The binder covers a mostly helical surface of the late competence development protein ComFB from Ferrimonas, where leucines lie among charged and polar side chains.

Target sequence: MELDIRNYNETLVRQVVLEQGLHLELNEDQLTDLTCLALNKLPARYIRYPVDLAGYTSSTELESMITDARNAIDVALTHLKLHPRQD

The binder is an antibody Fv, with this starting sequence: VH: EVQLVQSGAEVKKPGESLKISCKGSGYHLRLSNIGWVRQMPGKGLEWMGDIDLLSGKTTYSEKFKVQVTISADKSISTAYLQWSSLKASDTAMYYCARKGFAGEPPDFNALDYWGQGTLVTVSS VL: DIVMTQTPLSLSVTPGQPASISCRSSQSVESSFLGTFLHWYLQKPGQSPQLLIYKASNRFSGVPDRFSGSGSGTDFTLKISRVEAEDVGVYYCSQSLTKRPTFGQGTKVEIK

Here is the predicted structure of the unmutated complex.
């Protein structure tokens, strides 16, 4: 099925990666692994357009969502440091 | 609509303290960083530092980190730039600007909305 | 810090003629995974800076289509297809790839 939908947490994880400068420390494989680990810790939030999130979600909820993404990234980083990919 | 309104122009003497403000309004502002940019008379733009309004975390340019303090009051969506002891060389225009949020144009870290500027004049 | 170098530093243009401004960074401002973090600003006389082009080639809201950006890696160009009187001002490139963004020195564009 080809639908134009996305998980908003992908946007939030990208925000956290950039704001923490992780893209300067990790290679593409590590960033991909990090992103998968973080997203699997976050409840899915599907949207069609970012503007729709503003209509469906309060500012307080959006603040909570970015905080959850930051926590998921922290857990994922710890996991990658303890379990480096062998190949 | 995102708007950044800065406090008015200041005329000060060397050695005096000063705190200027940047009050934001608009959707998602509390999720964004507010940056401070200096422009000395006739010169270009210099990034001074920024603050995450949600967490309070600051990042400073190495040049400015001992010269100014950046702070915020997130309850009123306001960022501050503060000097403990002004020098004549602090005479400049100071802008605040919002750093963009990922997933919305213009995406992360572009400075999409700017305050009107605060002129600070430090003279005897 | 990433050094941003603009050329030329000053440009005098006959109205209706094209203009081109170059920006070179001391290291890549791209992430193959996350995109290009190079932006262009215009500061008109007596005004605050305003965003023109974000992520190398995207026009910000309200920016006329005579402005275009291109480039990759360390080399970027802003083009104005036909300069108008309202385009006078100082153009800055800036990188936002790192936590410590930096600006170019500026290119002053004047009408001759």
């Amino acid at each position: 099925m080809e639908l134009d939908i996305r998980n908003y947490n992908e946007t939030l994880v990208r925000q956290v990666v950039l704001e923490q400068g992780l893209h300067l420390e990790l290679n593409e494989d590590q960033l991909t692994d990090l992103t998968c680990l973080a997203l699997n810790k976050l409840p899915a939030r599907y949207i069609r357009y970012p503007v729709d999130l503003a209509g469906y979600t309060s500012s307080t909820e959006l603040e909570s969502m970015i905080t959850d993404a930051r926590n998921a990234i922290d857990v994922a980083l710890t996991h990658l440091k303890l379990h480096p990919r062998q190949d | 609509e995102v708007q950044l309104v800065q406090s008015g122009a200041e005329v000060k003497k060397p050695g005096e303290s000063l705190k200027i403000s940047c009050k934001g309004s608009g959707y998602h502002l509390r999720l964004s960083n507010i940056g401070w940019v200096r422009q000395m008379p006739g010169k270009g733009l210099e990034w001074m530092g920024d603050i995450d309004l949600l967490s309070g975390k600051t990042t400073y340019s190495e040049k400015f980190k001992v010269q100014v303090t950046i702070s915020a009051d997130k309850s009123i969506s306001t960022a501050y730039l503060q000097w403990s002891s002004l020098k004549a060389s602090d005479t400049a225009m100071y802008y605040c600007a919002r750093k963009g949020f990922a997933g919305e144009p213009p995406d992360f870290n572009a400075l999409d909305y700017w305050g009107q500027g605060t002129l600070v004049t430090v003279s005897s | 810090d990433i050094v941003m170098t603009q050329t030329p530093l000053s440009l005098s243009v006959t109205p209706g003629q094209p203009a081109s401004i170059s920006c070179r960074s001391s290291q890549s401002v791209e992430s193959s995974f996350l995109g290009t973090f190079l932006h262009w600003y215009l500061q008109k006389p007596g005004q605050s800076p305003q965003l023109l082009i974000y992520k190398a080639s995207n026009r910000f809201s309200g920016v006329p289509d005579r402005f275009s950006g291109s480039g990759s890696g360390t080399d970027f160009t802003l083009k104005i297809s036909r300069v108008e009187a309202e385009d006078v001002g100082v153009y800055y490139c800036s990188q936002s790839l790192t936590k410590r963004p930096t600006f170019g020195q500026g290119t002053k564009v004047e009408i001759k």

Binder residues are marked HC (heavy chain) or LC (light chain), and unmarked residues are the target's. Numbering is sequential along each chain. All structures and binding outcomes here are predictions, with no measurements behind them.

## Design 1: HC F108H

HC F108, in CDR-H3, rests against L18 and E19. Would histidine be a gain or a loss for binding?

Neither, by prediction. Histidine only grazes L18, and the HC D107 salt bridge to R14 disappears. New contacts, including a hydrogen bond from HC H28 to S59, may compensate.

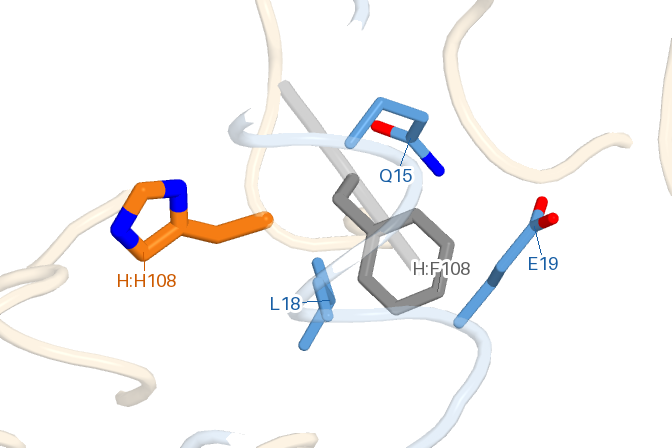
HC F108H, with the old side chain gray, the new one orange, and target residues Q15, L18 and E19 blue. Throughout, dashed lines are the polar contacts of just the one model drawn; the description keeps to bonds found in a majority of the models.

## Design 2: HC L31D

HC L31, in CDR-H1, touches L62. Does the aspartate variant bind more tightly than the starting design?

No, predicted binding is essentially unchanged. Aspartate meets I66 instead, suggesting that the leucine contact is dispensable.

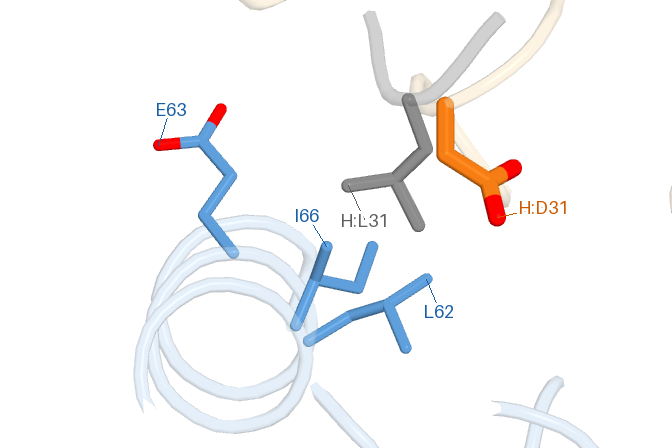
HC L31D with L62, E63 and I66.

## Design 3: LC S32H

LC S32, in CDR-L1, just brushes E28. Does histidine hurt or help binding?

Neither, as modelled. The ring lies against E28, but this fuller contact apparently adds little.

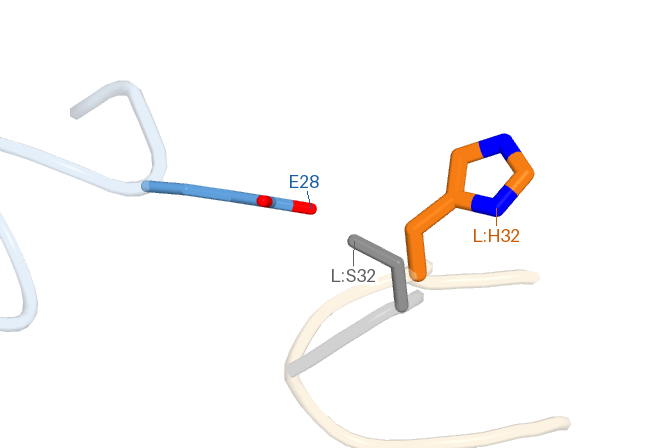
LC S32H with E28.

## Design 4: LC S32K

Would lysine, replacing that same serine near E28, be a gain or a loss?

Neither is predicted. Despite its opposite charge, lysine hardly engages E28, perhaps because its flexible tip remains in water.

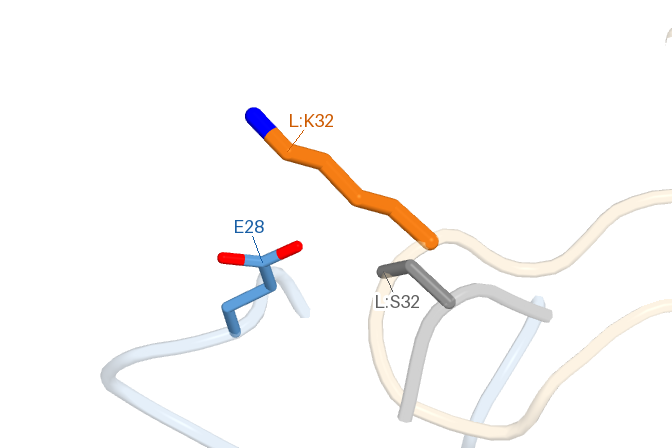
LC S32K with E28.

## Design 5: HC D107G

HC D107, in CDR-H3, forms a salt bridge with R14. Does the glycine variant bind more tightly?

No, computed binding stays about level. Glycine makes no lasting target contact, while HC N109 reaches L18. The bridge may be worth little, as is common when water competes for the charges.

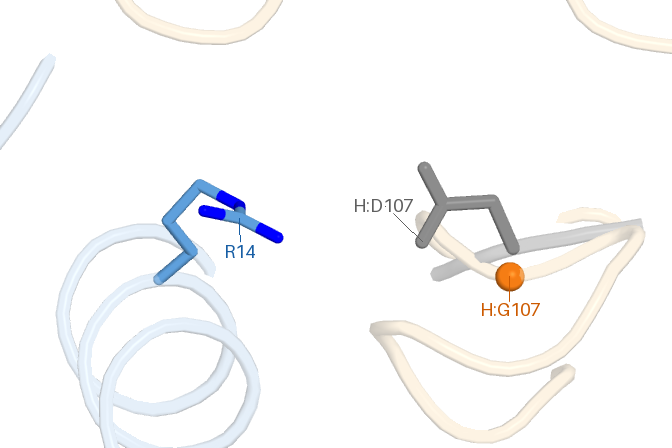
HC D107G with R14.

## Design 6: HC N33Y

HC N33, in CDR-H1, has no consistent partner on the target. Does tyrosine hurt or help?

It helps predicted binding, and HC N33Y is carried forward in the best design so far. Tyrosine lies against E19 and hydrogen-bonds to it, probably spanning a gap too wide for asparagine. HC H28 also gains a hydrogen bond to S59, and HC F101 trades L12 and Q15 for L62.

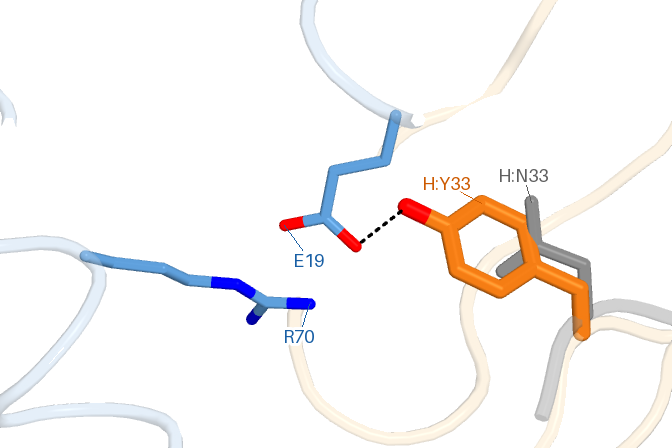
HC N33Y with E19 and R70.

## Design 7: LC F33I

LC F33, in CDR-L1, now touches target L31 and makes a backbone hydrogen bond to R14. Would isoleucine be a gain or a loss?

A predicted loss. Isoleucine contacts target E28 and L31 but lacks the hydrogen bond. Its branched shape may fit this patch less well than a broad ring.

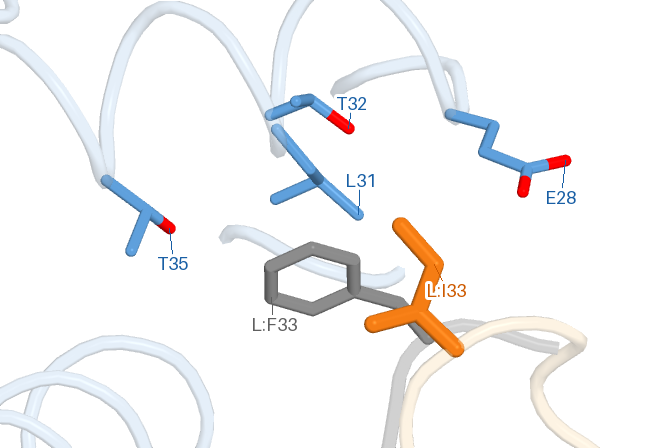
LC F33I with target E28, L31, T32 and T35.

## Design 8: LC L34W

LC L34, in CDR-L1, nestles among R14, V17, L18 and H23, its backbone hydrogen-bonded to R14. Does the tryptophan variant bind more tightly than the best design so far?

No, modelled binding is much the same. Tryptophan loses the hydrogen bond but covers the same residues, which seems sufficient.

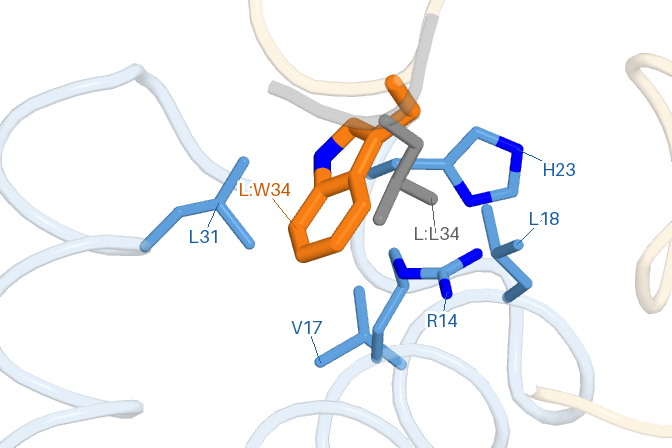
LC L34W with R14, V17, L18 and H23.

## Design 9: LC L97V

LC L97, in CDR-L3, leans on H23 and L24, with a backbone hydrogen bond to H23. Does valine hurt or help?

Neither, in the prediction. Valine keeps only the hydrogen bond, so leucine's full reach appears unnecessary.

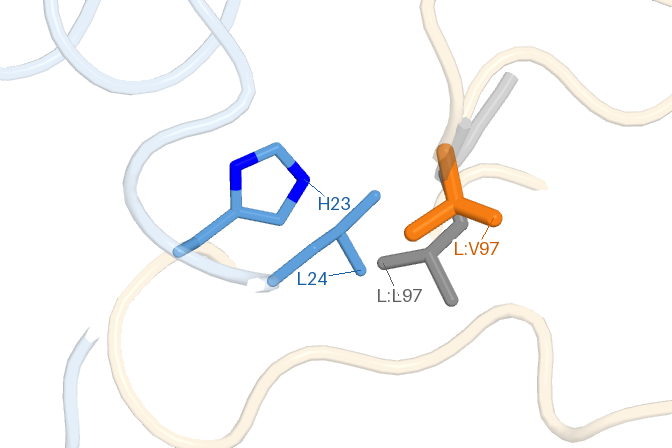
LC L97V with H23 and L24.

## Design 10: LC F33S

Would serine be a gain or a loss in place of LC F33, which contacts target L31 and hydrogen-bonds to R14?

A large predicted loss. Serine gives up both interactions and touches only E28. It is probably too small and polar to cover the target's leucine.

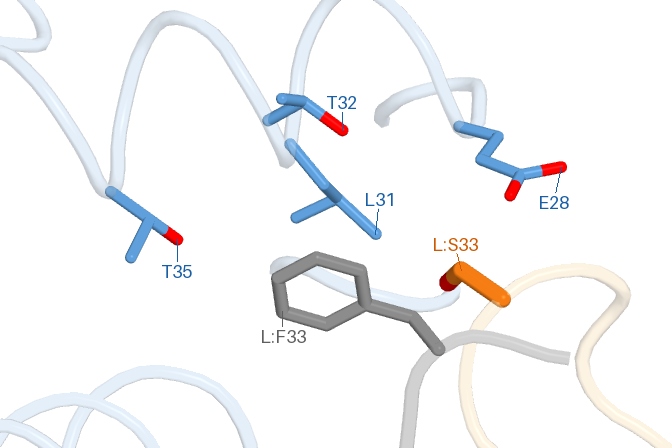
LC F33S with target E28, L31, T32 and T35.

## Design 11: LC S32F

LC S32 makes only glancing contact with E28. Does the phenylalanine variant bind more tightly?

No, binding is predicted to weaken. The ring settles against E28. Since histidine and lysine are tolerated in the starting design, the cost may come from putting nonpolar bulk beside a charge.

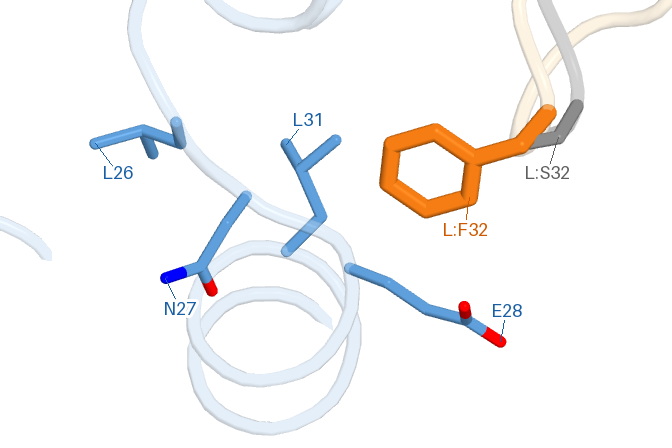
LC S32F with target L26, N27, E28 and L31.

## Design 12: LC L34I

LC L34 spans R14, V17, L18 and H23. Does its isomer, isoleucine, hurt or help?

It hurts computed binding. Contacts with V17 and H23 vanish, as does the backbone hydrogen bond to R14. The tolerated tryptophan also lacks that bond, so reduced coverage is the likelier cause.

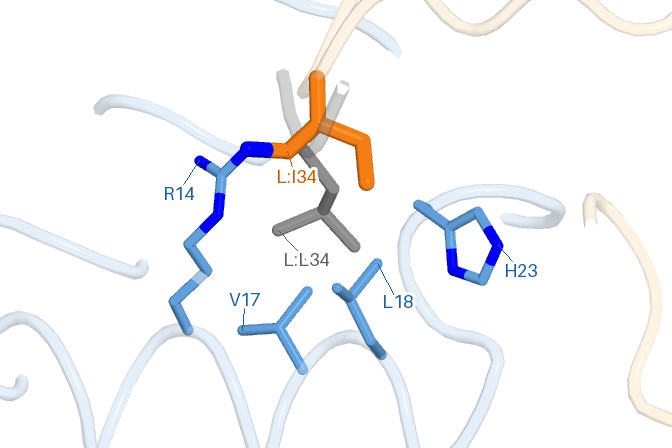
LC L34I with R14, V17, L18 and H23.

## Design 13: LC L97G

LC L97 sits against H23 and L24. Would glycine be a gain or a loss?

A loss, as modelled. Like valine, glycine keeps only the backbone hydrogen bond to H23, so its own contacts do not explain the difference. Removing the side chain may loosen the loop.

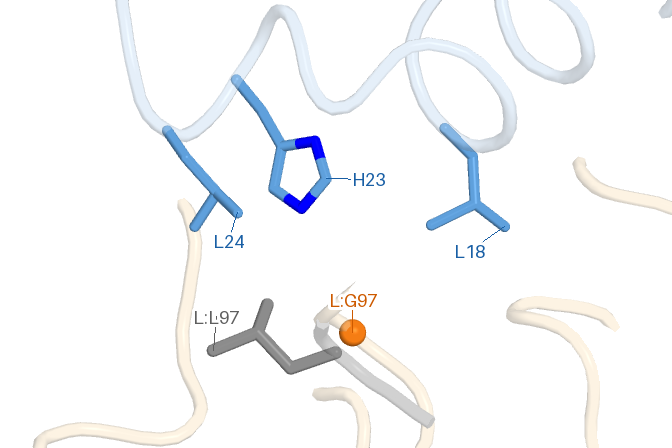
LC L97G with L18, H23 and L24.

## Design 14: HC F108Y

In the best design so far, HC F108 only skims R14 and L18. Does the tyrosine variant bind more tightly?

No, expected binding is essentially unchanged. Tyrosine contacts both more fully, yet this position seems indifferent among the rings tried.

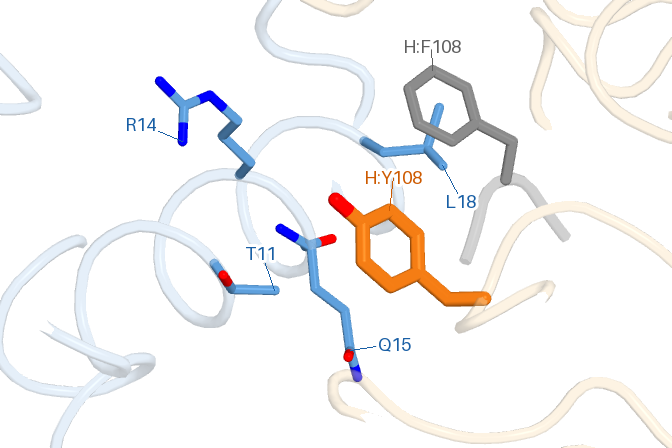
HC F108Y with T11, R14, Q15 and L18, the old binder overlaid on the new pose.

## Design 15: HC L54Y

HC L54, in CDR-H2, rests on E63. Does tyrosine hurt or help?

It hurts, by prediction. Tyrosine keeps that contact and hydrogen-bonds to T67, while HC H28 loses its bond to S59. This exchange does not clearly explain the loss, though the larger ring may disturb the fit nearby.

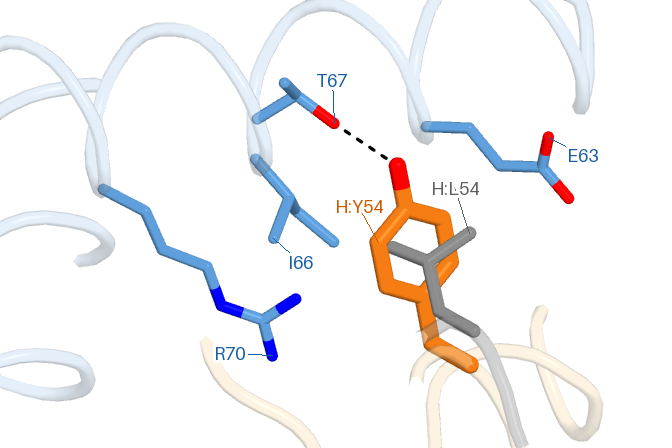
HC L54Y with E63, I66, T67 and R70.

## Design 16: LC F33N

LC F33 lies against target L31, with its backbone bonded to R14. Would asparagine be a gain or a loss?

A large loss in predicted binding. Asparagine touches target E28 and L31 but loses the hydrogen bond. Isoleucine has the same partners and suffers less, suggesting that hydrophobic character matters here.

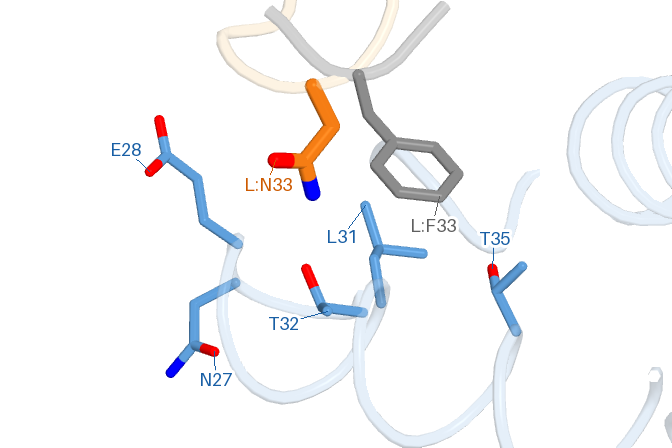
LC F33N with target N27, E28, L31, T32 and T35.

## Design 17: LC S31H

LC S31, in CDR-L1, scarcely reaches H23. Does the histidine variant bind more tightly?

Yes, it is predicted to bind far more tightly, and the change is kept. Histidine lies against H23 and hydrogen-bonds to its backbone, probably filling space that serine leaves open. CDR-H3 may contribute too, as HC F101 gains contact with L12, HC A102 with T11 and HC F108 with E19.

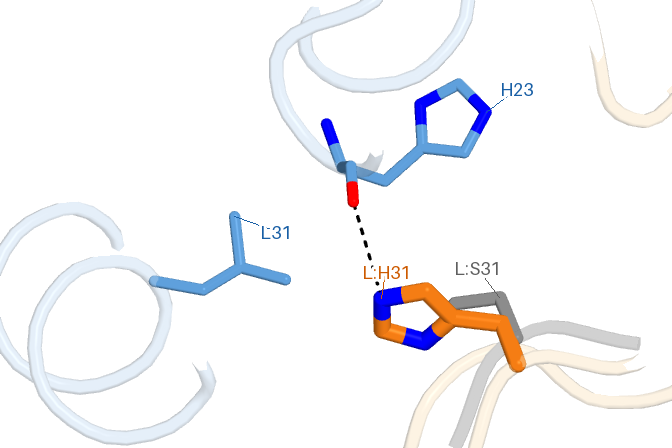
LC S31H with target H23 and L31.

## What this target wants

The best design overall carries HC N33Y/LC S31H and is predicted to bind far better than the start, with a confidently modelled interface.

Final sequence: VH: EVQLVQSGAEVKKPGESLKISCKGSGYHLRLSYIGWVRQMPGKGLEWMGDIDLLSGKTTYSEKFKVQVTISADKSISTAYLQWSSLKASDTAMYYCARKGFAGEPPDFNALDYWGQGTLVTVSS VL: DIVMTQTPLSLSVTPGQPASISCRSSQSVEHSFLGTFLHWYLQKPGQSPQLLIYKASNRFSGVPDRFSGSGSGTDFTLKISRVEAEDVGVYYCSQSLTKRPTFGQGTKVEIK

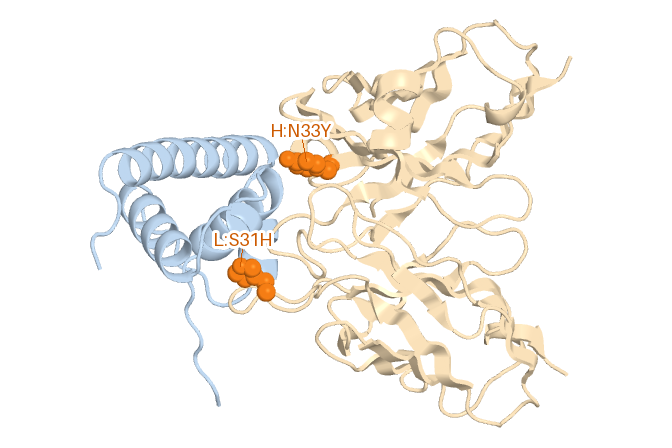
The final complex, with the target pale blue, the binder pale orange and the HC N33Y/LC S31H side chains as orange spheres.

The predictions favor rings that can also hydrogen-bond at LC 31 and HC 33: histidine against H23, and tyrosine against E19. They favor phenylalanine at LC 33 over target L31, leucine or tryptophan at LC 34 between R14 and H23, and leucine or valine at LC 97. Beside E63, leucine suits HC 54 better than tyrosine. The modelled interface also includes salt bridges from HC R30 to E63 and HC D52 to R70, and contacts from HC F101 and HC A102 to L12 and Q15, though no change tests these positions.

Above all, the predictions argue against small polar residues at LC 33. They also disfavor isoleucine at LC 33 or LC 34, phenylalanine at LC 32 and glycine at LC 97.